Substitution series of a minibinder against RuvC

Target, the crossover junction endodeoxyribonuclease RuvC from candidate-phyla bacteria (possibly a single domain): MNVIGFDPSLSQTGYAIVNAEKQEIVSAGVIKTKSSNDLNERIFEIYKNSKEILGKYKIDHSAFEESFYHKNVRTSNLLSQVRTALIISCMEQNMTVSLFSANNIKKCITGRGHASKEQVLYMVKQIFHLTENVPDDVSDALAVAYTFIMRS

Starting design, a 94-residue minibinder: MIEELKEVLELQKKMLEAAEKAVANPGDKEAKEKLIALAKTVIEKFGNSKSIVALAMRYKAIFMLKENLTPEEAAENHELNIRYLERVIKELSQ

Modelled complex:
């Protein structure tokens, strides 16, 4: 059983594919877009690139963060639009879609729902033996995939 | 891997029991000391595990000691850990 987690972003969307039984990273990386491109073109690019990634692996489940909290409502809306594009690409490949709250992810990783982002990142890096060269976006995607594996 | 996870699960059950006793009686030094000793056991036993689930329980035990989680926080955490471990063990047994 392979699970993909995503960390949606217009510029650098993180993804991580984990095999639940082997407890190993199958593949991980980022989807980059150019800030000079139109918003809708960037979202479409994310959708197209995610389809290409999904086509390379047999993936059964997808996992996402449920809500994005930002002072800037526009930023929260943009992240939700990116997540929707990713969800559509996953559903086209007949994957299940699971959403997890930030609190649930933090509790799952650290045992404290109000842990800082830095504390969650540190824990993920230790659990998966990540090097300093691994982008934080990948670590955030791993946290989401891990939460799926540990779901009650 | 399953046998290692079952061992972690039994430690989490003992930790929950100690944490619940500490919640019920805040002056119970013995219950708090037992919780700390069990956390140290988890940290020591699973330091070289190849299971990300067992390692996660190890790092949660380190976090609990470093951050001085309250008995209430510890009880909630161990209850969740038990549910997580039971689910993973069930999935791996199929």
């Amino acid at each position: 059983m392979n699970v993909i987690g995503f960390d949606p972003s217009l510029s650098q969307t993180g993804y991580a594919i984990v095999n639940a039984e082997k407890q190993e990273i199958v593949s991980a990386g980022v989807i980059k877009t150019k800030s000079s491109n139109d918003l809708n073109e960037r979202i479409f690019e994310i959708y197209k690139n995610s389809k290409e990634i999904l086509g390379k692996y047999k993936i059964d489940h997808s996992a996402f963060e449920e809500s994005f909290y930002h002072k800037n409502v526009r930023t929260s809306n943009l992240l939700s639009q990116v997540r929707t594009a990713l969800i559509i690409s996953c559903m086209e490949q007949n994957m299940t879609v699971s959403l997890f709250s930030a609190n649930n992810i933090k509790k799952c990783i650290t045992g404290r729902g109000h842990a800082s982002k830095e504390q969650v990142l540190y824990m993920v890096k230790q659990i998966f033996h990540l090097t300093e060269n691994v982008p934080d976006d990948v670590s955030d995607a791993l946290a989401v995939a891990y939460t799926f594996i540990m779901r009650s | 891997m399953i046998e290692e996870l079952k061992e972690v699960l039994e430690l989490q059950k003992k930790m929950l029991e100690a944490a619940e006793k500490a919640v019920a009686n805040p002056g119970d030094k013995e219950a708090k000391e037992k919780l700390i000793a069990l956390a140290k056991t988890v940290i020591e036993k699973f330091g070289n595990s190849k299971s990300i689930v067992a390692l996660a329980m190890r790092y949660k035990a380190i976090f609990m000691l470093k951050e001085n989680l309250t008995p209430e926080e510890a009880a909630e955490n161990h209850e969740l850990n038990i549910r997580y471990l039971e689910r993973v063990i069930k999935e791996l047994s199929q």

The site comprised target helical residues around K107–T110, Q119–I127 and Y146–R151, together with strand residue Q23 and loop residue R112. The starting binder met this surface mainly through helices 3 and 4. All structures and binding outcomes described here were computed, and none was measured. Each design was made from, and compared with, the best design up to that point, termed the parent. Substitutions always refer to the binder.

1. M1->Q/F63->N/L92->N replaced three hydrophobic side chains with amides. In the parent, M1 lay against target Q23, F63 in helix 3 against target T110, R112 and Q119, and L92 in helix 4 against target E21. For this variant, the predicted affinity declined sharply. No reliable binding mode emerged. Loss of nonpolar packing was a plausible cause, although the three effects could not be separated.

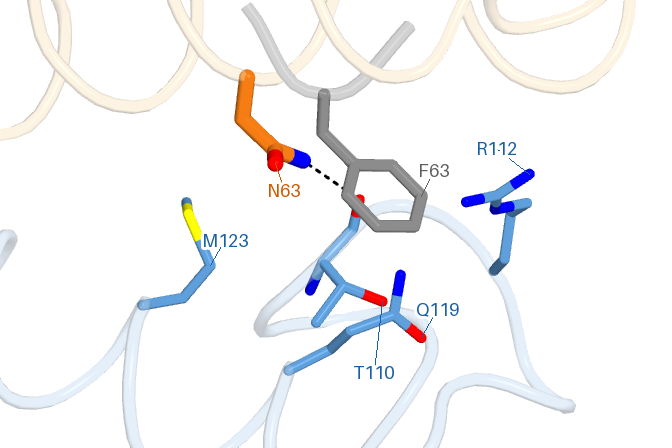
F63->N with target T110, R112, Q119 and M123; close-ups show the old side chain in gray, the new one in orange and target residues in blue. Only one of the repeated predictions is pictured each time, with dashes for its possible hydrogen bonds; some don't hold up in repeat predictions, and the text doesn't count them.

2. I52->V/F63->V/L69->M altered F63 and two other hydrophobic positions. I52 in helix 3 had touched target Q23, I127 and F128 and made a backbone hydrogen bond to Q23, while loop residue L69 had rested on target R112. The combination was predicted to weaken the interaction greatly. The binder could not be placed with confidence. The smaller valines may have left the interface underfilled, but no single substitution could be blamed.

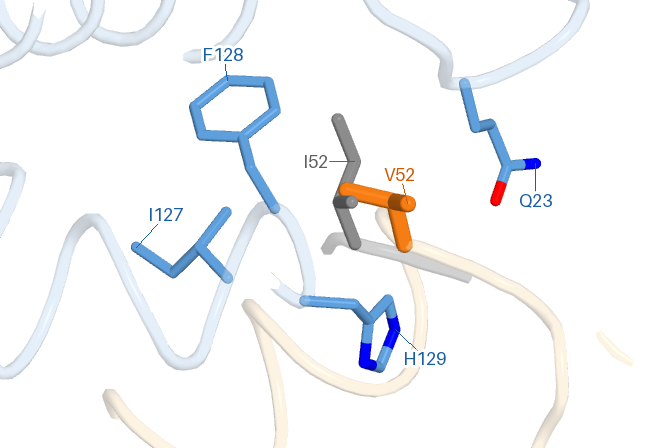
I52->V with target Q23, I127, F128 and H129.

3. K60->S shortened a helix 3 residue that had hydrogen-bonded to the backbone of target C108 and lain along target I109 and T110. The computed result pointed to a large loss in affinity. The geometry of the complex was uncertain. Serine presumably could supply neither the reach of the lysine amine nor the packing of its aliphatic stem.

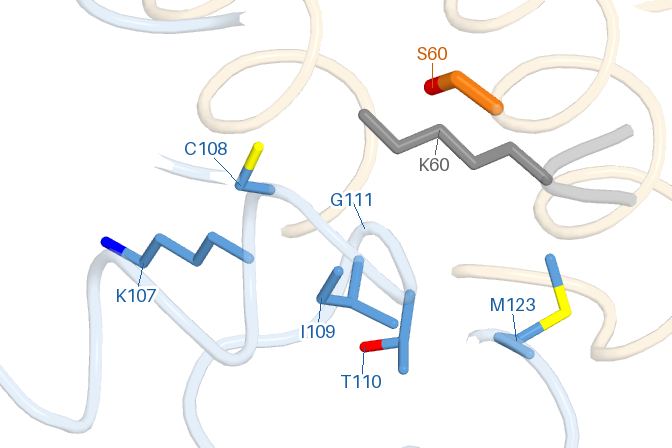
K60->S with target K107, C108, I109, T110, G111 and M123.

4. F63->I exchanged only the ring that contacted target T110, R112 and Q119. There was reason to expect much weaker binding. No dependable pose was obtained. Hydrophobicity alone therefore seemed insufficient here, perhaps because a branched side chain could not reproduce the reach and flat face of phenylalanine.

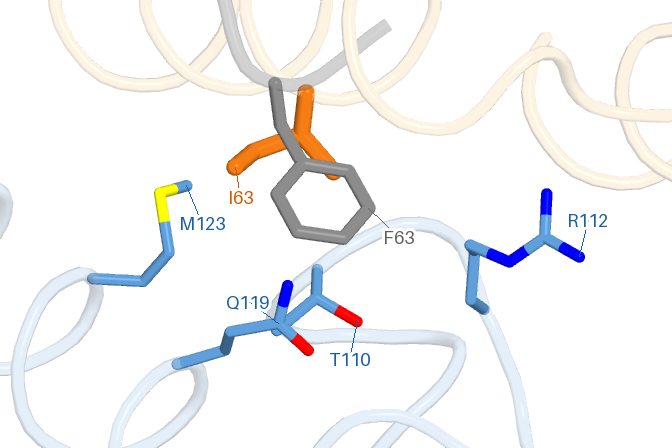
F63->I with target T110, R112, Q119 and M123.

5. F63->D put a carboxylate in place of the same ring, beside target T110, R112 and Q119. For this variant, the modelled affinity declined. D63 formed a salt bridge with target R112, while binder E73 lost its own bridge to that arginine and binder Y59 gained a hydrogen bond to target Q126. Charge pairing may have partly offset the missing ring, which would explain a milder loss than with isoleucine.

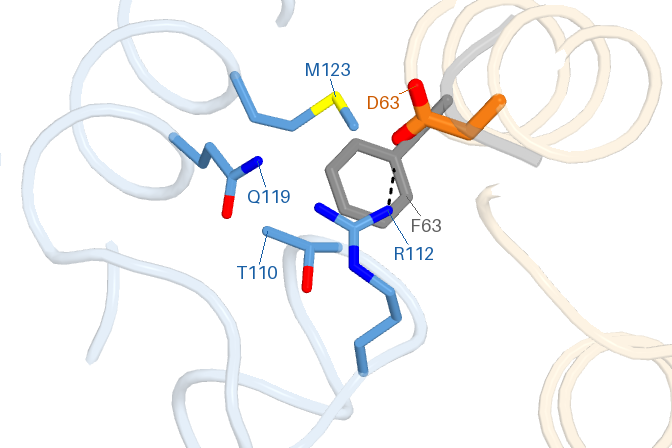
F63->D with target T110, R112, Q119 and M123.

6. E91->K reversed the charge of a helix 4 residue that had no persistent contact with the target. The substitution was predicted to strengthen the interaction, and this design replaced the starting design as the parent. K91 hydrogen-bonded to the backbone of target S152, at the end of the modelled chain. Either that bond or the removal of an unfavorable negative charge could have accounted for the gain.

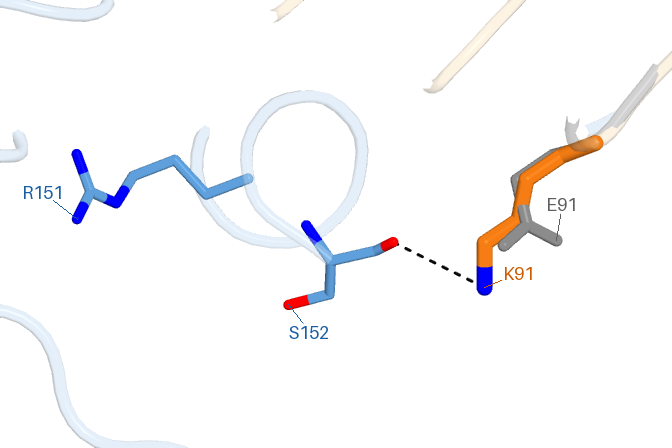
E91->K with target R151 and S152.

7. M57->A/L80->F/Y84->L changed one residue in helix 3 and two in helix 4. M57 had grazed target Y146 and M150, L80 had contacted target K107, and Y84 had packed against target C108, M150 and R151. The prediction indicated a large loss in affinity. A57 made no lasting contact, F80 only brushed target M150 and R151, and L84 retained M150 alone. Poorer packing against the target's C-terminal helix was the likely cause, with the share of each substitution unresolved.

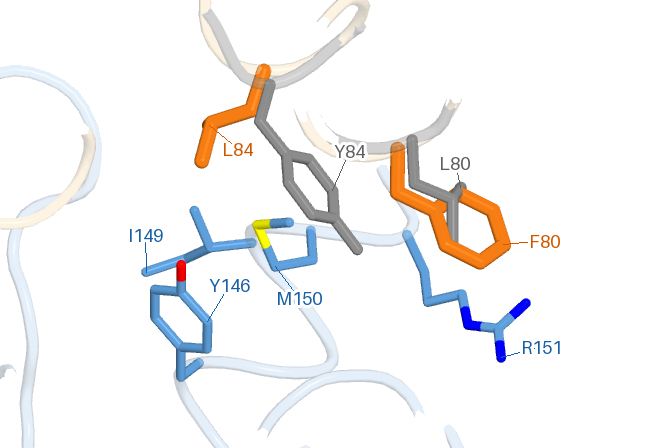
Y84->L and L80->F with target Y146, I149, M150 and R151, with the old binder superimposed on the new pose.

8. E67->R reversed the charge of a helix 3 residue that had formed a salt bridge with target R112. Binding was expected to be weaker as a result. R67 placed a positive charge near that arginine, and the bridge from binder E73 also disappeared. Binder F63 lost contact with target M123, although binder Y59 gained a hydrogen bond to target Q126. Repulsion in place of charge pairing probably unsettled this region.

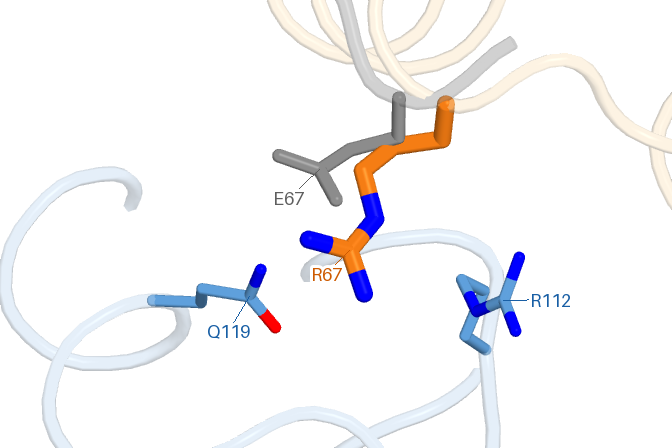
E67->R with target R112 and Q119.

9. V88->F enlarged a helix 4 residue in marginal contact with target Q23, I149 and M150. For this variant, the computed affinity fell. F88 packed against target Q23, but binder K91 lost its hydrogen bond to target S152 and binder E67 its salt bridge to target R112. The ring may have been too bulky to fit without disturbing other contacts.

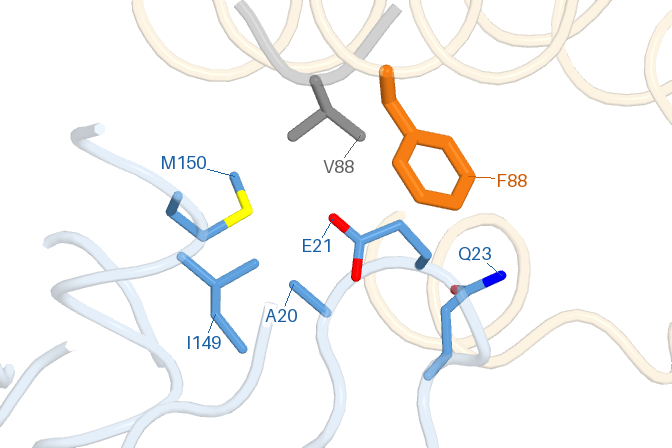
V88->F with target A20, E21, Q23, I149 and M150.

10. K91->L removed the amine that had bonded to the backbone of target S152. The substitution was predicted to leave the interaction about the same, and the parent kept K91. L91 rested against target M1, while binder F63 lost contact with target M123. Because leucine served about as well as lysine, the gain in design 6 may have owed more to removing glutamate than to the hydrogen bond, although the new packing could also have compensated.

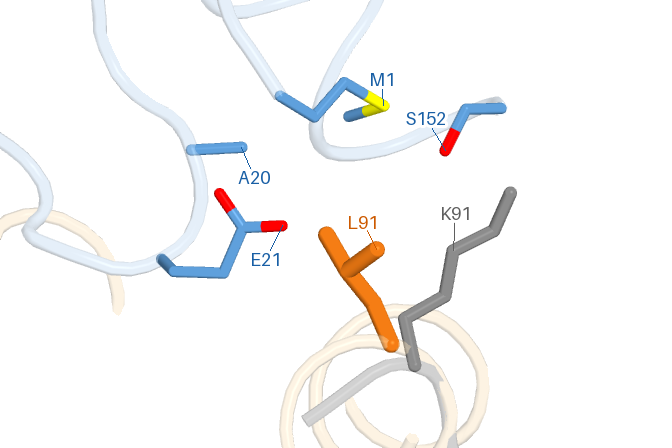
K91->L with target M1, A20, E21 and S152.

11. R87->K exchanged basic residues at a helix 4 position that had lain against target R151. The calculation suggested no real difference in affinity, and R87 was retained. K87 hydrogen-bonded to the backbone of target S152, and the binder shifted. Binder M1 lost its packing against target Q23, and binder S51 and I52 lost their hydrogen bonds to it, while I52 and Y59 gained contacts with target H129. These changes appeared to roughly cancel.

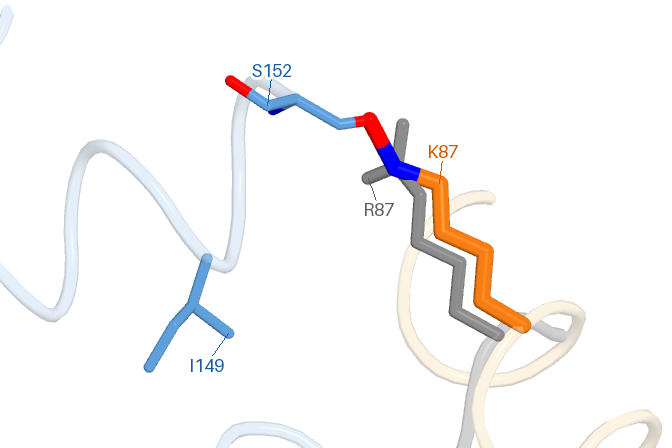
R87->K with target I149 and S152, with the old binder superimposed on the new pose.

12. E67->D shortened, by one methylene, the helix 3 acid paired with target R112. There was reason to expect weaker binding. The salt bridge survived, but binder F63 left target T110, R112 and Q119 and instead touched target Y122. Binder I52 gained contact with target Y146, and binder Y59 a hydrogen bond to target Q126. Maintaining the bridge with a shorter side chain may have drawn the neighboring ring out of place.

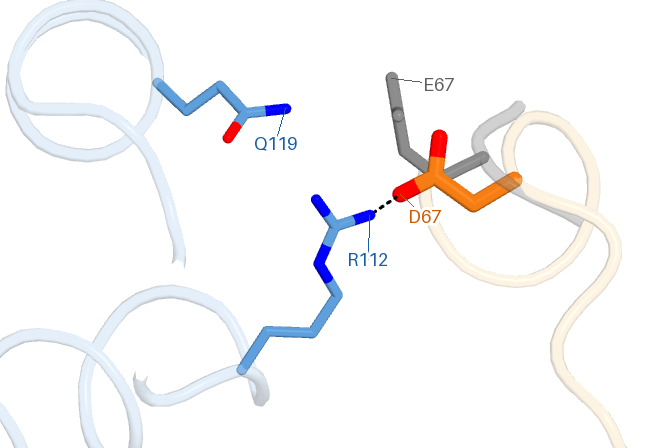
E67->D with target R112 and Q119.

13. G47->P/Y59->Q/L65->I included one interface residue, Y59 in helix 3, which had packed against target M123 and Q126. Neither G47, in a loop, nor L65, in helix 3, had consistently touched the target. For this variant, the predicted affinity improved, and it became the parent. Q59 kept the contact with target Q126, while P47 and I65 remained outside the interface. The binder shifted, so that its K60 met target I127 and hydrogen-bonded to target Y146, and its E67 gained a backbone hydrogen bond to target R112. Target Q23 lost its contact with binder M1 and its hydrogen bonds to binder S51 and I52. A smaller residue at 59 or a stiffer loop might have favored this seating, but no substitution was tested alone.

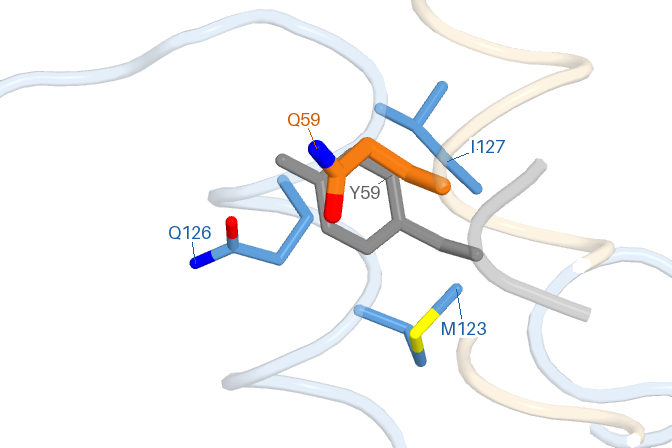
Y59->Q with target M123, Q126 and I127.

14. Q59->L/E73->T/E76->D altered three polar residues. Q59 had touched target Q126, while in helix 4 E73 and E76 had formed salt bridges with target R112 and K107, respectively. Together the substitutions were predicted to weaken the interaction severely. No well-defined complex resulted. Removing one acid and shortening another may have compromised both bridges, and a contribution from L59 could not be excluded.

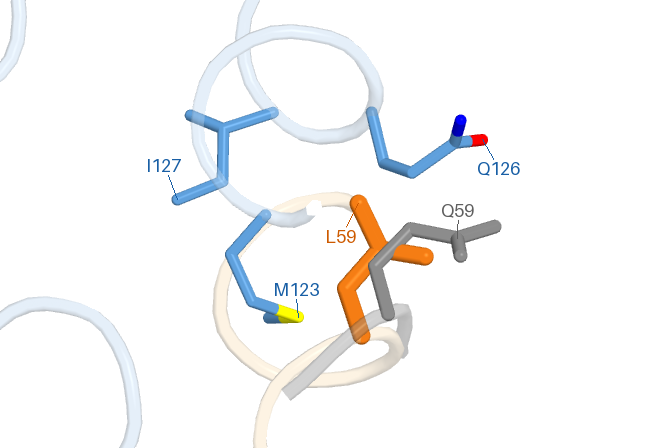
Q59->L with target M123, Q126 and I127.

15. E73->S changed only the glutamate that had both packed against and charge-paired with target R112. The modelling pointed to a large loss in affinity. S73 hydrogen-bonded to the backbone of target G111, and binder K60 lost contact with target I127. A short, neutral side chain seemed a poor replacement for the acid beside the arginine, consistent with design 14.

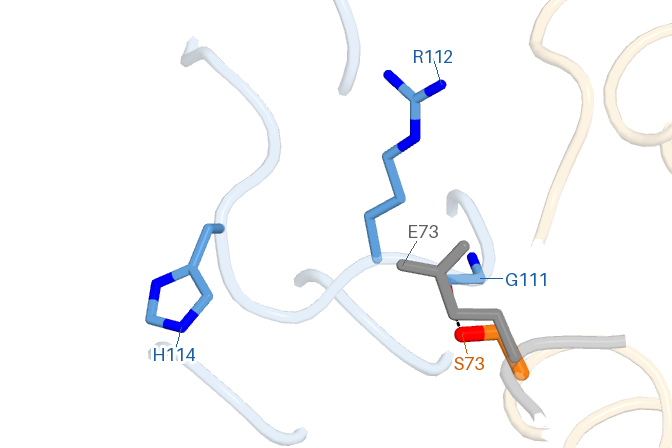
E73->S with target G111, R112 and H114.

16. I52->N introduced an amide at the start of helix 3, where isoleucine in this parent lay against target Q23 and E24. Binding was expected to be stronger, and the substitution was kept. N52 still packed against target Q23 and hydrogen-bonded to the backbone of target K22 and Q23, while binder V88 gained contact with target E21. Asparagine probably suited the available backbone groups at this loop–strand junction, to which an isoleucine side chain cannot hydrogen-bond.

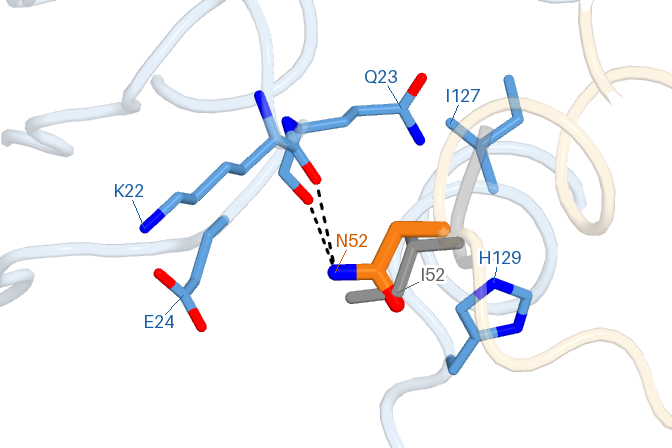
I52->N with target K22, Q23, E24, I127 and H129.

Design 16 was the best overall. It carried G47->P/I52->N/Y59->Q/L65->I/E91->K, had a confidently modelled interface, and was predicted to bind far better than the starting design.

Final sequence: MIEELKEVLELQKKMLEAAEKAVANPGDKEAKEKLIALAKTVIEKFPNSKSNVALAMRQKAIFMIKENLTPEEAAENHELNIRYLERVIKKLSQ

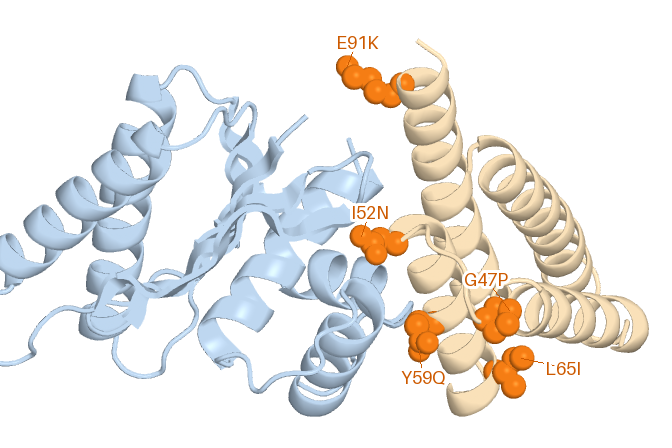
The final complex, with the target in pale blue, the binder in pale orange and side chains that differ from the start as orange spheres.

Taken together, the predictions favored a binder anchored by F63, K60 and E73. Position 63 did best with an aromatic ring against target T110, Q119, Y122 and M123, and position 60 with a long hydrogen-bond donor, which finally reached target Y146. Near target R112, glutamate was preferred at both 73 and 67. Asparagine was favored at 52, facing the backbone of target K22 and Q23, and lysine or leucine over glutamate at 91, while position 87 accepted arginine or lysine. Binder P47, Q59 and I65 were supported only as a group. The case for keeping binder E76 against target K107, and binder L80 and Y84 against the target's C-terminal helix, likewise rested on combined substitutions. The predictions disfavored aliphatic or small polar residues at 63, serine at 60 or 73, a positive charge or shorter acid at 67, and a bulky ring at 88.